A minibinder against the transcriptional regulator TtuA

The target was TtuA, an HTH-type transcriptional regulator from Pseudomonadota, or possibly one domain of it. Its site consisted of a strand open to backbone pairing, flanked by largely hydrophobic helical surfaces.

Target sequence: MELRHLRYFIAVAEEGNFLTAAQRRLNICQPSLSRQIRDLELEVGVELFERQARGVVLTPAGRVFLDHARLALPQVEAASEGARQTARPKRPVLTMGFLVGLEVTWLPHLLRMIREEAPETEITLSAQSSPDLALALMRGKLDVAFLRPEQKSLGVAAEGTQA

Starting binder, 77 residues: SIDLKLAFVLAKAALEAAKAGAEDFVIPLNVNGKILMFIIEPDQEDAEEKVKEFVDKYLESTGKDGSKEELLKYVQQ

Folding the sequences together gives this model.
């Protein structure tokens, strides 16, 4: 099993269509992509996709495989980044990611506290979407991110008092 | 990645900021190559205890890390 098999699998799963994944995501021919996915399924020993009239969907096994594939690929990138950070002369850098569009009046106070406690640390800020922040963390491109909680906001939280 | 000392500073600063802003946050941190989730709720009474729990969770987390799977939920949004 090669890393490209995971990338091809994810592309098909996300596009829902072999042709679209091959041409728009991967820039390869569709017969090659289909062969690679079939070889992957043979190696895993189960079908990961189910064909439909106008595309494909994941089988239950395919869903489980997708979740793990999405964890595995960022770890490969994190290995390279971790090695580079360890090998070069140490210079403390804190890379922070914030949710784009979020107005944060507390940020100046946060930065002041970090500078007081870790004055030698260089701080880098970026604003990204939640998926991009999560992926950057898994790739080792961010040290910390500020995300919103999963959806338990507002009306559902108010109903929690019915106990 | 950051070391545990800087992680503690970040957690403490984030708690103080959350109190001021009345927002809840999920703060994934990459501490020595492990992703740990620090969850802040704006009405938490024991801020120092919460930071201490976070540190203790890190210290016990060898071989038990579901934080990457939980972070994946945000990638799928």
């Amino acid at each position: 099993m090669e890393l490209r098999h995971l990338r091809y699998f994810i592309a098909v799963a996300e596009e829902g269509n072999f042709l679209t994944a091959a041409q728009r995501r991967l820039n390869i021919c569709q017969p090659s992509l289909s062969r690679q996915i079939r070889d992957l399924e043979l190696e895993v020993g189960v079908e990961l996709f189910e064909r439909q009239a106008r595309g494909v969907v994941l089988t239950p096994a395919g869903r489980v495989f997708l979740d793990h594939a999405r964890l595995a690929l960022p770890q490969v990138e994190a290995a390279s980044e971790g090695a580079r950070q360890t090998a070069r002369p140490k210079r403390p850098v804190l890379t922070m990611g914030f949710l784009v569009g979020l107005e944060v009046t507390w940020l100046p106070h946060l930065l002041r506290m970090i500078r007081e406690e870790a004055p030698e640390t260089e701080i880098t800020l970026s604003a990204q979407s939640s998926p991009d922040l999560a992926l950057a963390l898994m790739r080792g491109k961010l040290d910390v991110a500020f995300l919103r909680p999963e959806q338990k906001s507002l009306g559902v939280a108010a109903e929690g008092t019915q106990a | 990645s950051i070391d545990l000392k800087l992680a503690f500073v970040l957690a403490k600063a984030a708690l103080e900021a959350a109190k001021a802003g009345a927002e809840d946050f999920v703060i994934p941190l990459n501490v020595n190559g492990k992703i740990l989730m620090f969850i802040i709720e704006p009405d938490q009474e024991d801020a120092e205890e919460k930071v201490k729990e976070f540190v203790d969770k890190y210290l016990e987390s060898t071989g038990k890390d579901g934080s990457k799977e939980e972070l994946l939920k945000y990638v799928q949004q």

All structures and outcomes here were computed, not measured in an assay.

In the starting design, the binder's first strand paired with the target's through Val26, Pro28 and Asn30. Its first helix laid Leu10, Ala13 and Ala17 along a target surface including Trp106, Leu110, Met113 and Ile114, while its second strand and third helix met the region around target Met138. Each step applied several mutations to the parent, the best design so far, and was compared with it.

In step 1, Ala13 to Val and Ile35 to Tyr made predicted binding much weaker. Ala13 had rested against target Leu110 and Met113, and Ile35, in the second strand, against target Met138. Both replacements added bulk, but the variant could not be placed reliably, so crowding was only a possible cause.

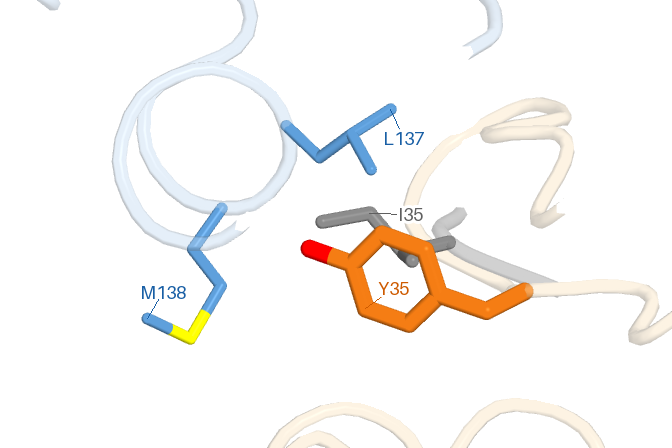
Binder Ile35 to Tyr beside target Leu137 and Met138, with the old side chain gray, the new one orange and target residues blue. These views use one predicted model apiece and draw its polar contacts as dashes; the discussion ignores those that don't recur across predictions.

After Asn30 to Glu and Gln76 to Tyr in step 2, the binder was predicted to hold on more loosely than the parent. Asn30 had shared a backbone hydrogen bond with target Asp143, and Gln76, in the third helix, had grazed target Asp67 and Arg70. Neither replacement kept a steady contact. The binder shifted and Val26 lost its bond to target Leu147, suggesting frayed strand pairing.

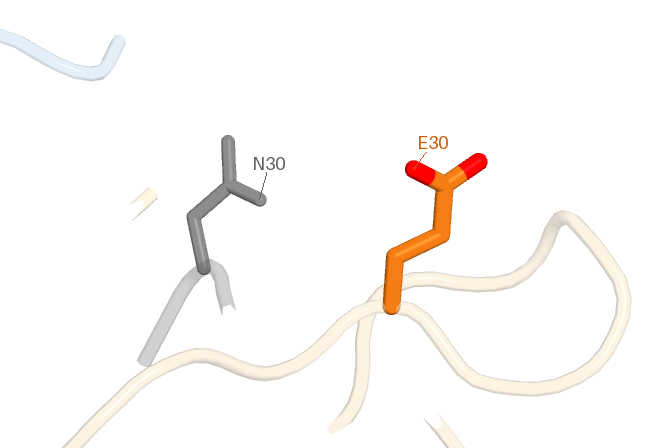
Binder Asn30 to Glu, with the old binder laid onto the new pose.

Step 3, Ala13 to Pro and Leu29 to Pro, brought a large loss in predicted affinity. Ala13 sat within the first helix, and Leu29 in the pairing strand against target Val144. No dependable pose emerged. Proline lacks an amide hydrogen and restricts the backbone, so it may have distorted either element.

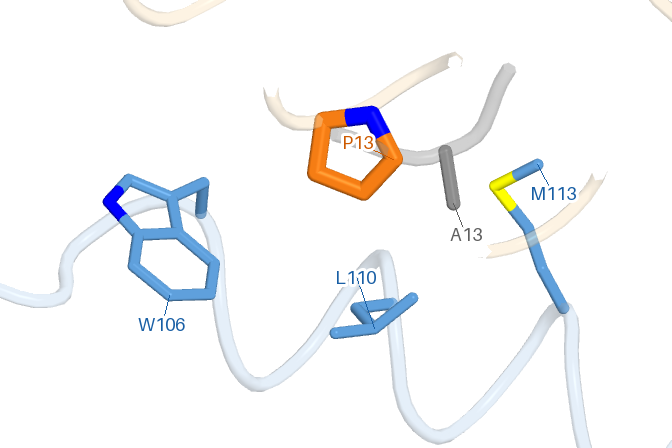
Binder Ala13 to Pro beside target Trp106, Leu110 and Met113.

For step 4, Ala17 to Arg and Ile35 to Ala, the computed verdict was a heavy loss. The binder's position became uncertain. A long, charged arginine may not have fitted where Ala17 met target Trp106, and shortening Ile35 may have removed hydrophobic packing against target Met138.

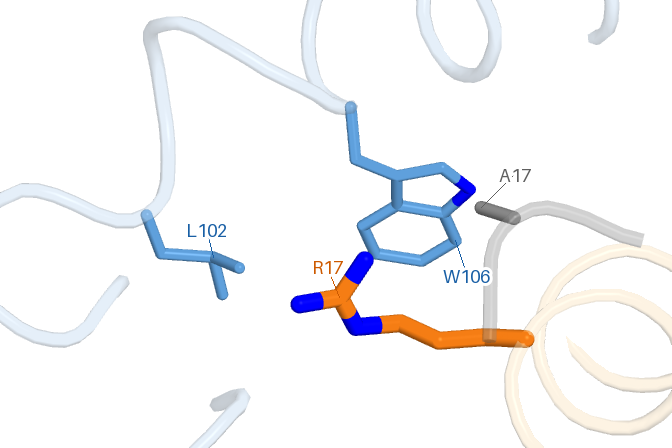
Binder Ala17 to Arg beside target Leu102 and Trp106.

Step 5 combined Ala14 to Leu, Phe25 to Glu, Val26 to Ile and Leu71 to Ala, and the modelled grip was far looser. Ala14 had brushed target Leu110 and Phe146, Phe25 had met target Trp106, and Val26 had paired with target Leu147. Binder Leu71 had covered target Ala134, Leu137 and Met138. Losing two large hydrophobic side chains was a plausible cause, though there was no trustworthy pose to check.

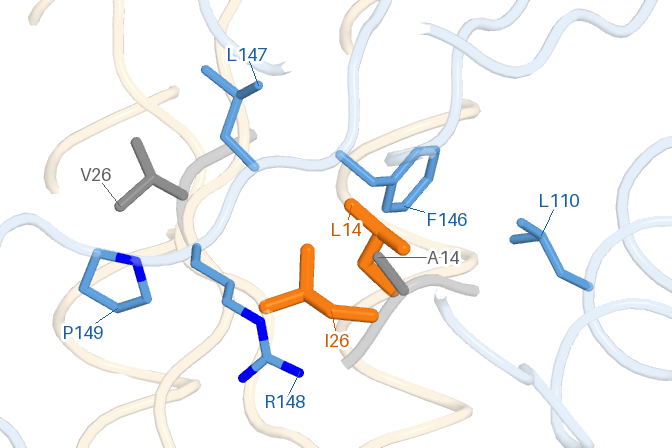
Binder Val26 to Ile and Ala14 to Leu, laid onto the earlier pose, with target Leu110, Phe146, Leu147 and Pro149.

In step 6, Ala13 to Tyr and Leu29 to Trp weakened predicted binding. Tyr13 added target Trp106 and His109 to its neighbours, and Trp29 stayed on target Val144. However, the binder shifted, taking Leu10 off target Leu94 and Ile114, and Ala17 off Trp106. The larger rings apparently displaced existing packing.

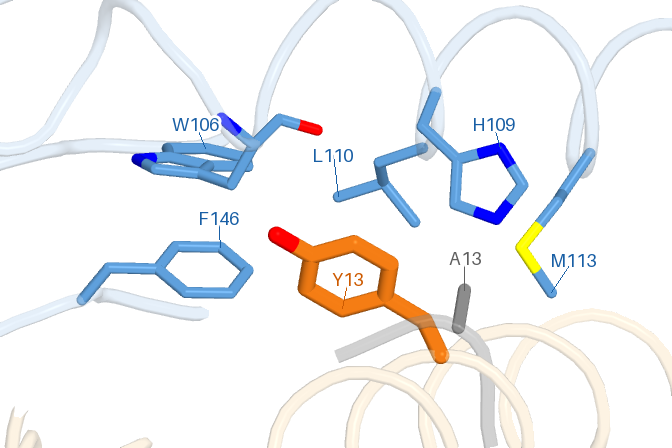
Binder Ala13 to Tyr among target Trp106, His109, Leu110 and Met113.

After Leu10 to Met and Ala13 to Val in step 7, the binder was expected to hold on about as tightly as the parent. Met10 kept target Val144 but exchanged Leu94 and Ile114 for Leu110 and Phe146, while Val13 additionally reached target His109. This looked like an even trade, and it was not carried forward. Tolerance of Val13 here cast suspicion on Tyr35 in step 1.

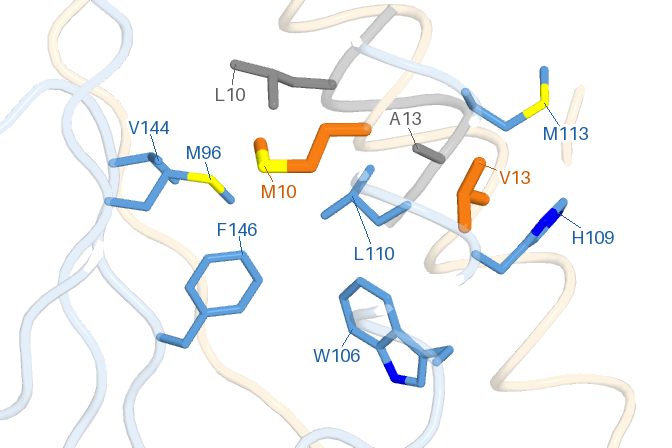
Binder Leu10 to Met and Ala13 to Val with target His109, Leu110, Met113, Val144 and Phe146.

Step 8, Ala13 to Leu and Leu71 to Phe, lowered predicted affinity. Leu13 reached target Trp106, but binder Phe71 lost the hydrophobic patch that leucine had occupied. The pose shifted and Leu10 again left target Leu94 and Ile114, consistent with limited room at binder position 13.

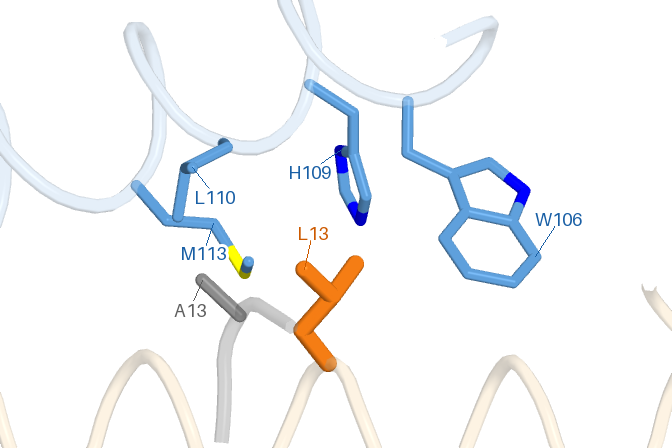
Binder Ala13 to Leu among target Trp106, His109, Leu110 and Met113.

For step 9, Leu10 to Glu and Ile27 to Arg, the prediction was a large loss. Leu10 had nestled among target Leu94, Ile114 and Val144, and Ile27 against target Phe146. The binder adopted a different pose in which neither new residue held a contact, probably because burying charges on these nonpolar surfaces was costly.

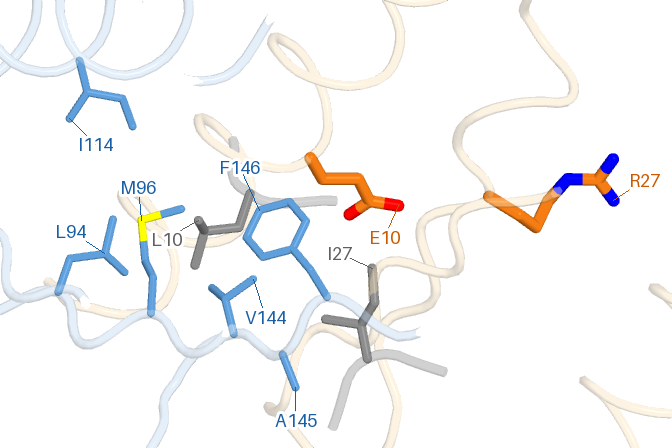
Binder Leu10 to Glu and Ile27 to Arg with target Leu94, Ile114, Val144 and Phe146.

With Ala14 to Trp and Ile35 to Asn in step 10, the modelled grip was much looser. No convincing complex formed. Tryptophan may have overfilled the space near target Leu110 and Phe146, while polar asparagine seemed a poor partner for target Met138.

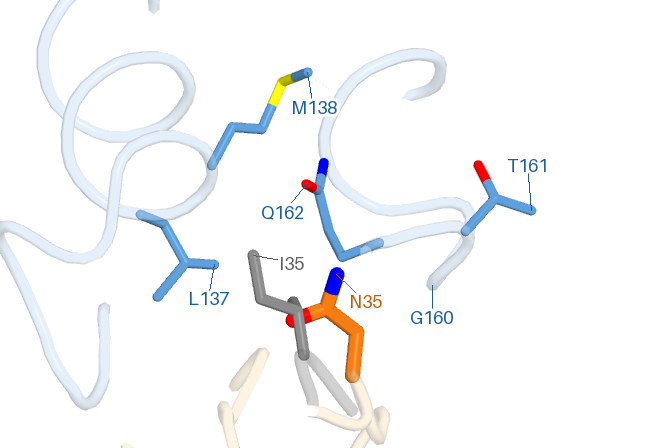
Binder Ile35 to Asn near target Leu137, Met138 and Gln162.

In step 11, Ala20 to Glu and Ile39 to Met made predicted binding stronger. Neither position had previously held a steady contact. Glu20, in the first helix, now hydrogen-bonded to target His109, a suitable partner for a carboxylate, and Met39, in the second strand, reached target Gln162. Phe25 also gained target Leu102, although Leu10 lost target Leu94. The longer side chains seemed to extend the interface, but their contributions could not be separated. This variant became the parent.

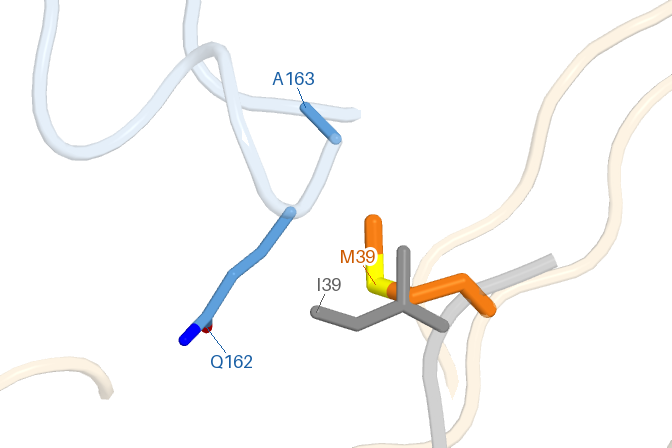
Binder Ile39 to Met beside target Gln162 and Ala163.

After Ala13 to Tyr, Glu20 to Gln, Val26 to Trp and Asn30 to Asp in step 12, the binder was predicted to hold on far more loosely. It took a different pose. Both new rings found packing, but binder positions 26 and 30 lost their backbone bonds to target Leu147 and Asp143, and Gln20 made no bond to target His109. Aromatic contact apparently did not compensate.

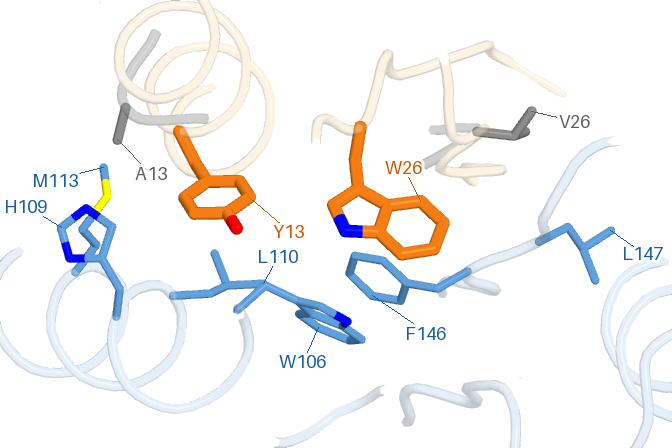
Binder Val26 to Trp and Ala13 to Tyr near target Trp106, Met113, Phe146 and Leu147, with the old binder laid onto the new pose.

Step 13, Leu6 to Ala and Lys73 to Arg, left predicted affinity roughly level with the parent's. Leu6, in the first helix, had only skimmed target Ala118 and Thr121, and alanine gave up that touch. In the third helix, Arg73 formed a salt bridge with target Glu150, which lysine had simply leaned on. The bridge brought no evident net benefit, and neither mutation was kept.

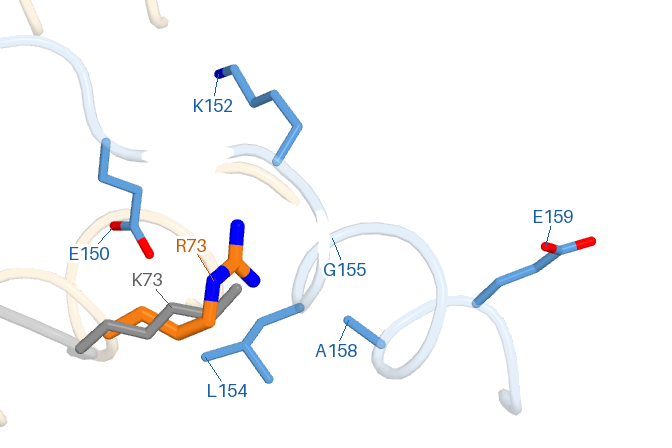
Binder Lys73 to Arg near target Glu150, Lys152 and Glu159.

For step 14, Val9 to Ile, Ile27 to Met, Pro28 to Ala and Lys57 to Ile, the computed verdict was a gain. Ile9 stayed against target Glu117 and Met27 against target Phe146, while position 57, in the binder's second helix, still made no lasting contact. Ala28 shed proline's packing but kept the backbone bond to target Ala145. Elsewhere, Leu10 regained target Leu94 and Phe25 reached Phe146. Removing proline may have eased the strand's geometry, though no mutation was isolated. All four were carried forward.

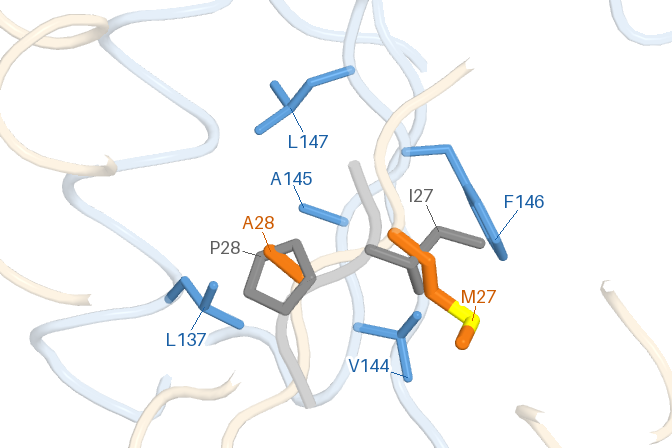
Binder Pro28 to Ala and Ile27 to Met with target Leu137, Ala145, Phe146 and Leu147.

With Leu6 to Ile, Ala17 to Tyr, Asn30 to Phe and Leu71 to Val in step 15, the predicted grip was far looser. Ile6 touched target Leu94 and Thr121. Phe30 found packing around target Met138 but lost asparagine's hydrogen bonds to the backbones of target Leu137 and Asp143. Tyr17 kept only target Trp106, binder Val71 disengaged, and Glu20 lost target His109 as the pose shifted. Bulk may again have pushed the binder out of place.

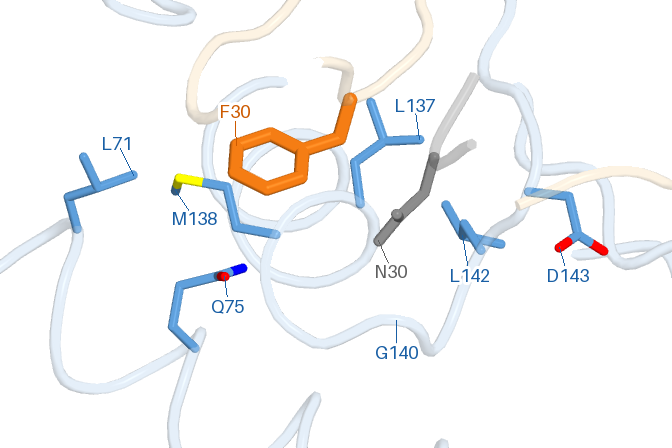
Binder Asn30 to Phe among target Leu71, Gln75, Leu137, Met138 and Asp143.

In step 16, Ser1 to Asp and Gly21 to Ser, both in loops, made predicted binding weaker. Ser1 had hydrogen-bonded through its backbone to target Asp143, whereas Asp1 only grazed that residue, perhaps because like charges repelled. Ser21 settled against target Trp106, but the binder shifted and Asn30 lost its backbone bond to Asp143.

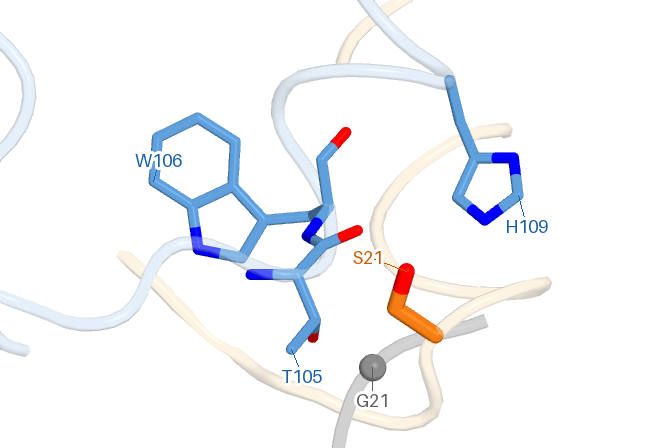
Binder Gly21 to Ser beside target Thr105, Trp106 and His109.

The best design was that of step 14, carrying Val9 to Ile, Ala20 to Glu, Ile27 to Met, Pro28 to Ala, Ile39 to Met and Lys57 to Ile. Its interface was modelled with confidence, and its predicted binding was far stronger than the starting design's.

Final sequence: SIDLKLAFILAKAALEAAKEGAEDFVMALNVNGKILMFMIEPDQEDAEEKVKEFVDIYLESTGKDGSKEELLKYVQQ

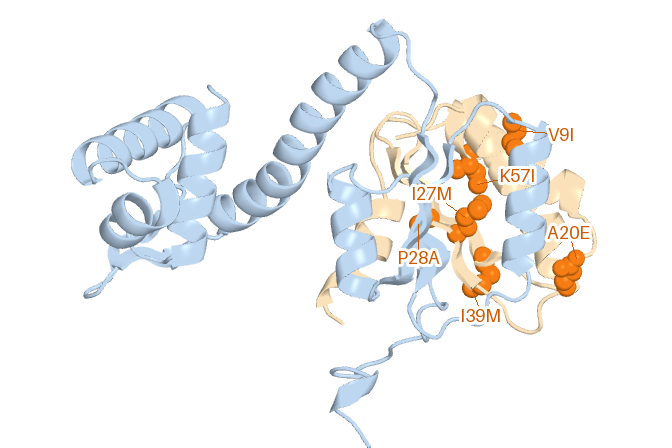
The final complex, with the target pale blue, the binder pale orange and side chains that differ from the start as orange spheres.

Overall, the predictions favored a binder strand whose positions 26, 28 and 30 paired with the backbone of target Leu147, Ala145 and Asp143, with Asn30 also bonding to target Leu137. Around it they favored hydrophobic side chains: leucine or methionine at 10, Phe25 and Met27 over target Phe146, and binder Ile35 and Leu71 near target Leu137. Small residues suited the helix face at 13, 14 and 17, with valine tolerated at 13 alongside Met10. Glu20 reaching target His109, together with Met39, suited the rim.

Because mutations came in groups, the features to avoid were inferred from patterns. The predictions disfavored large side chains on that helix face, charges at 10, 25 or 27, new prolines in the contacting helix or strand, and replacement of binder Asn30, Ile35 or Leu71. New contacts did not pay when they came with a displaced helix or broken strand pairing.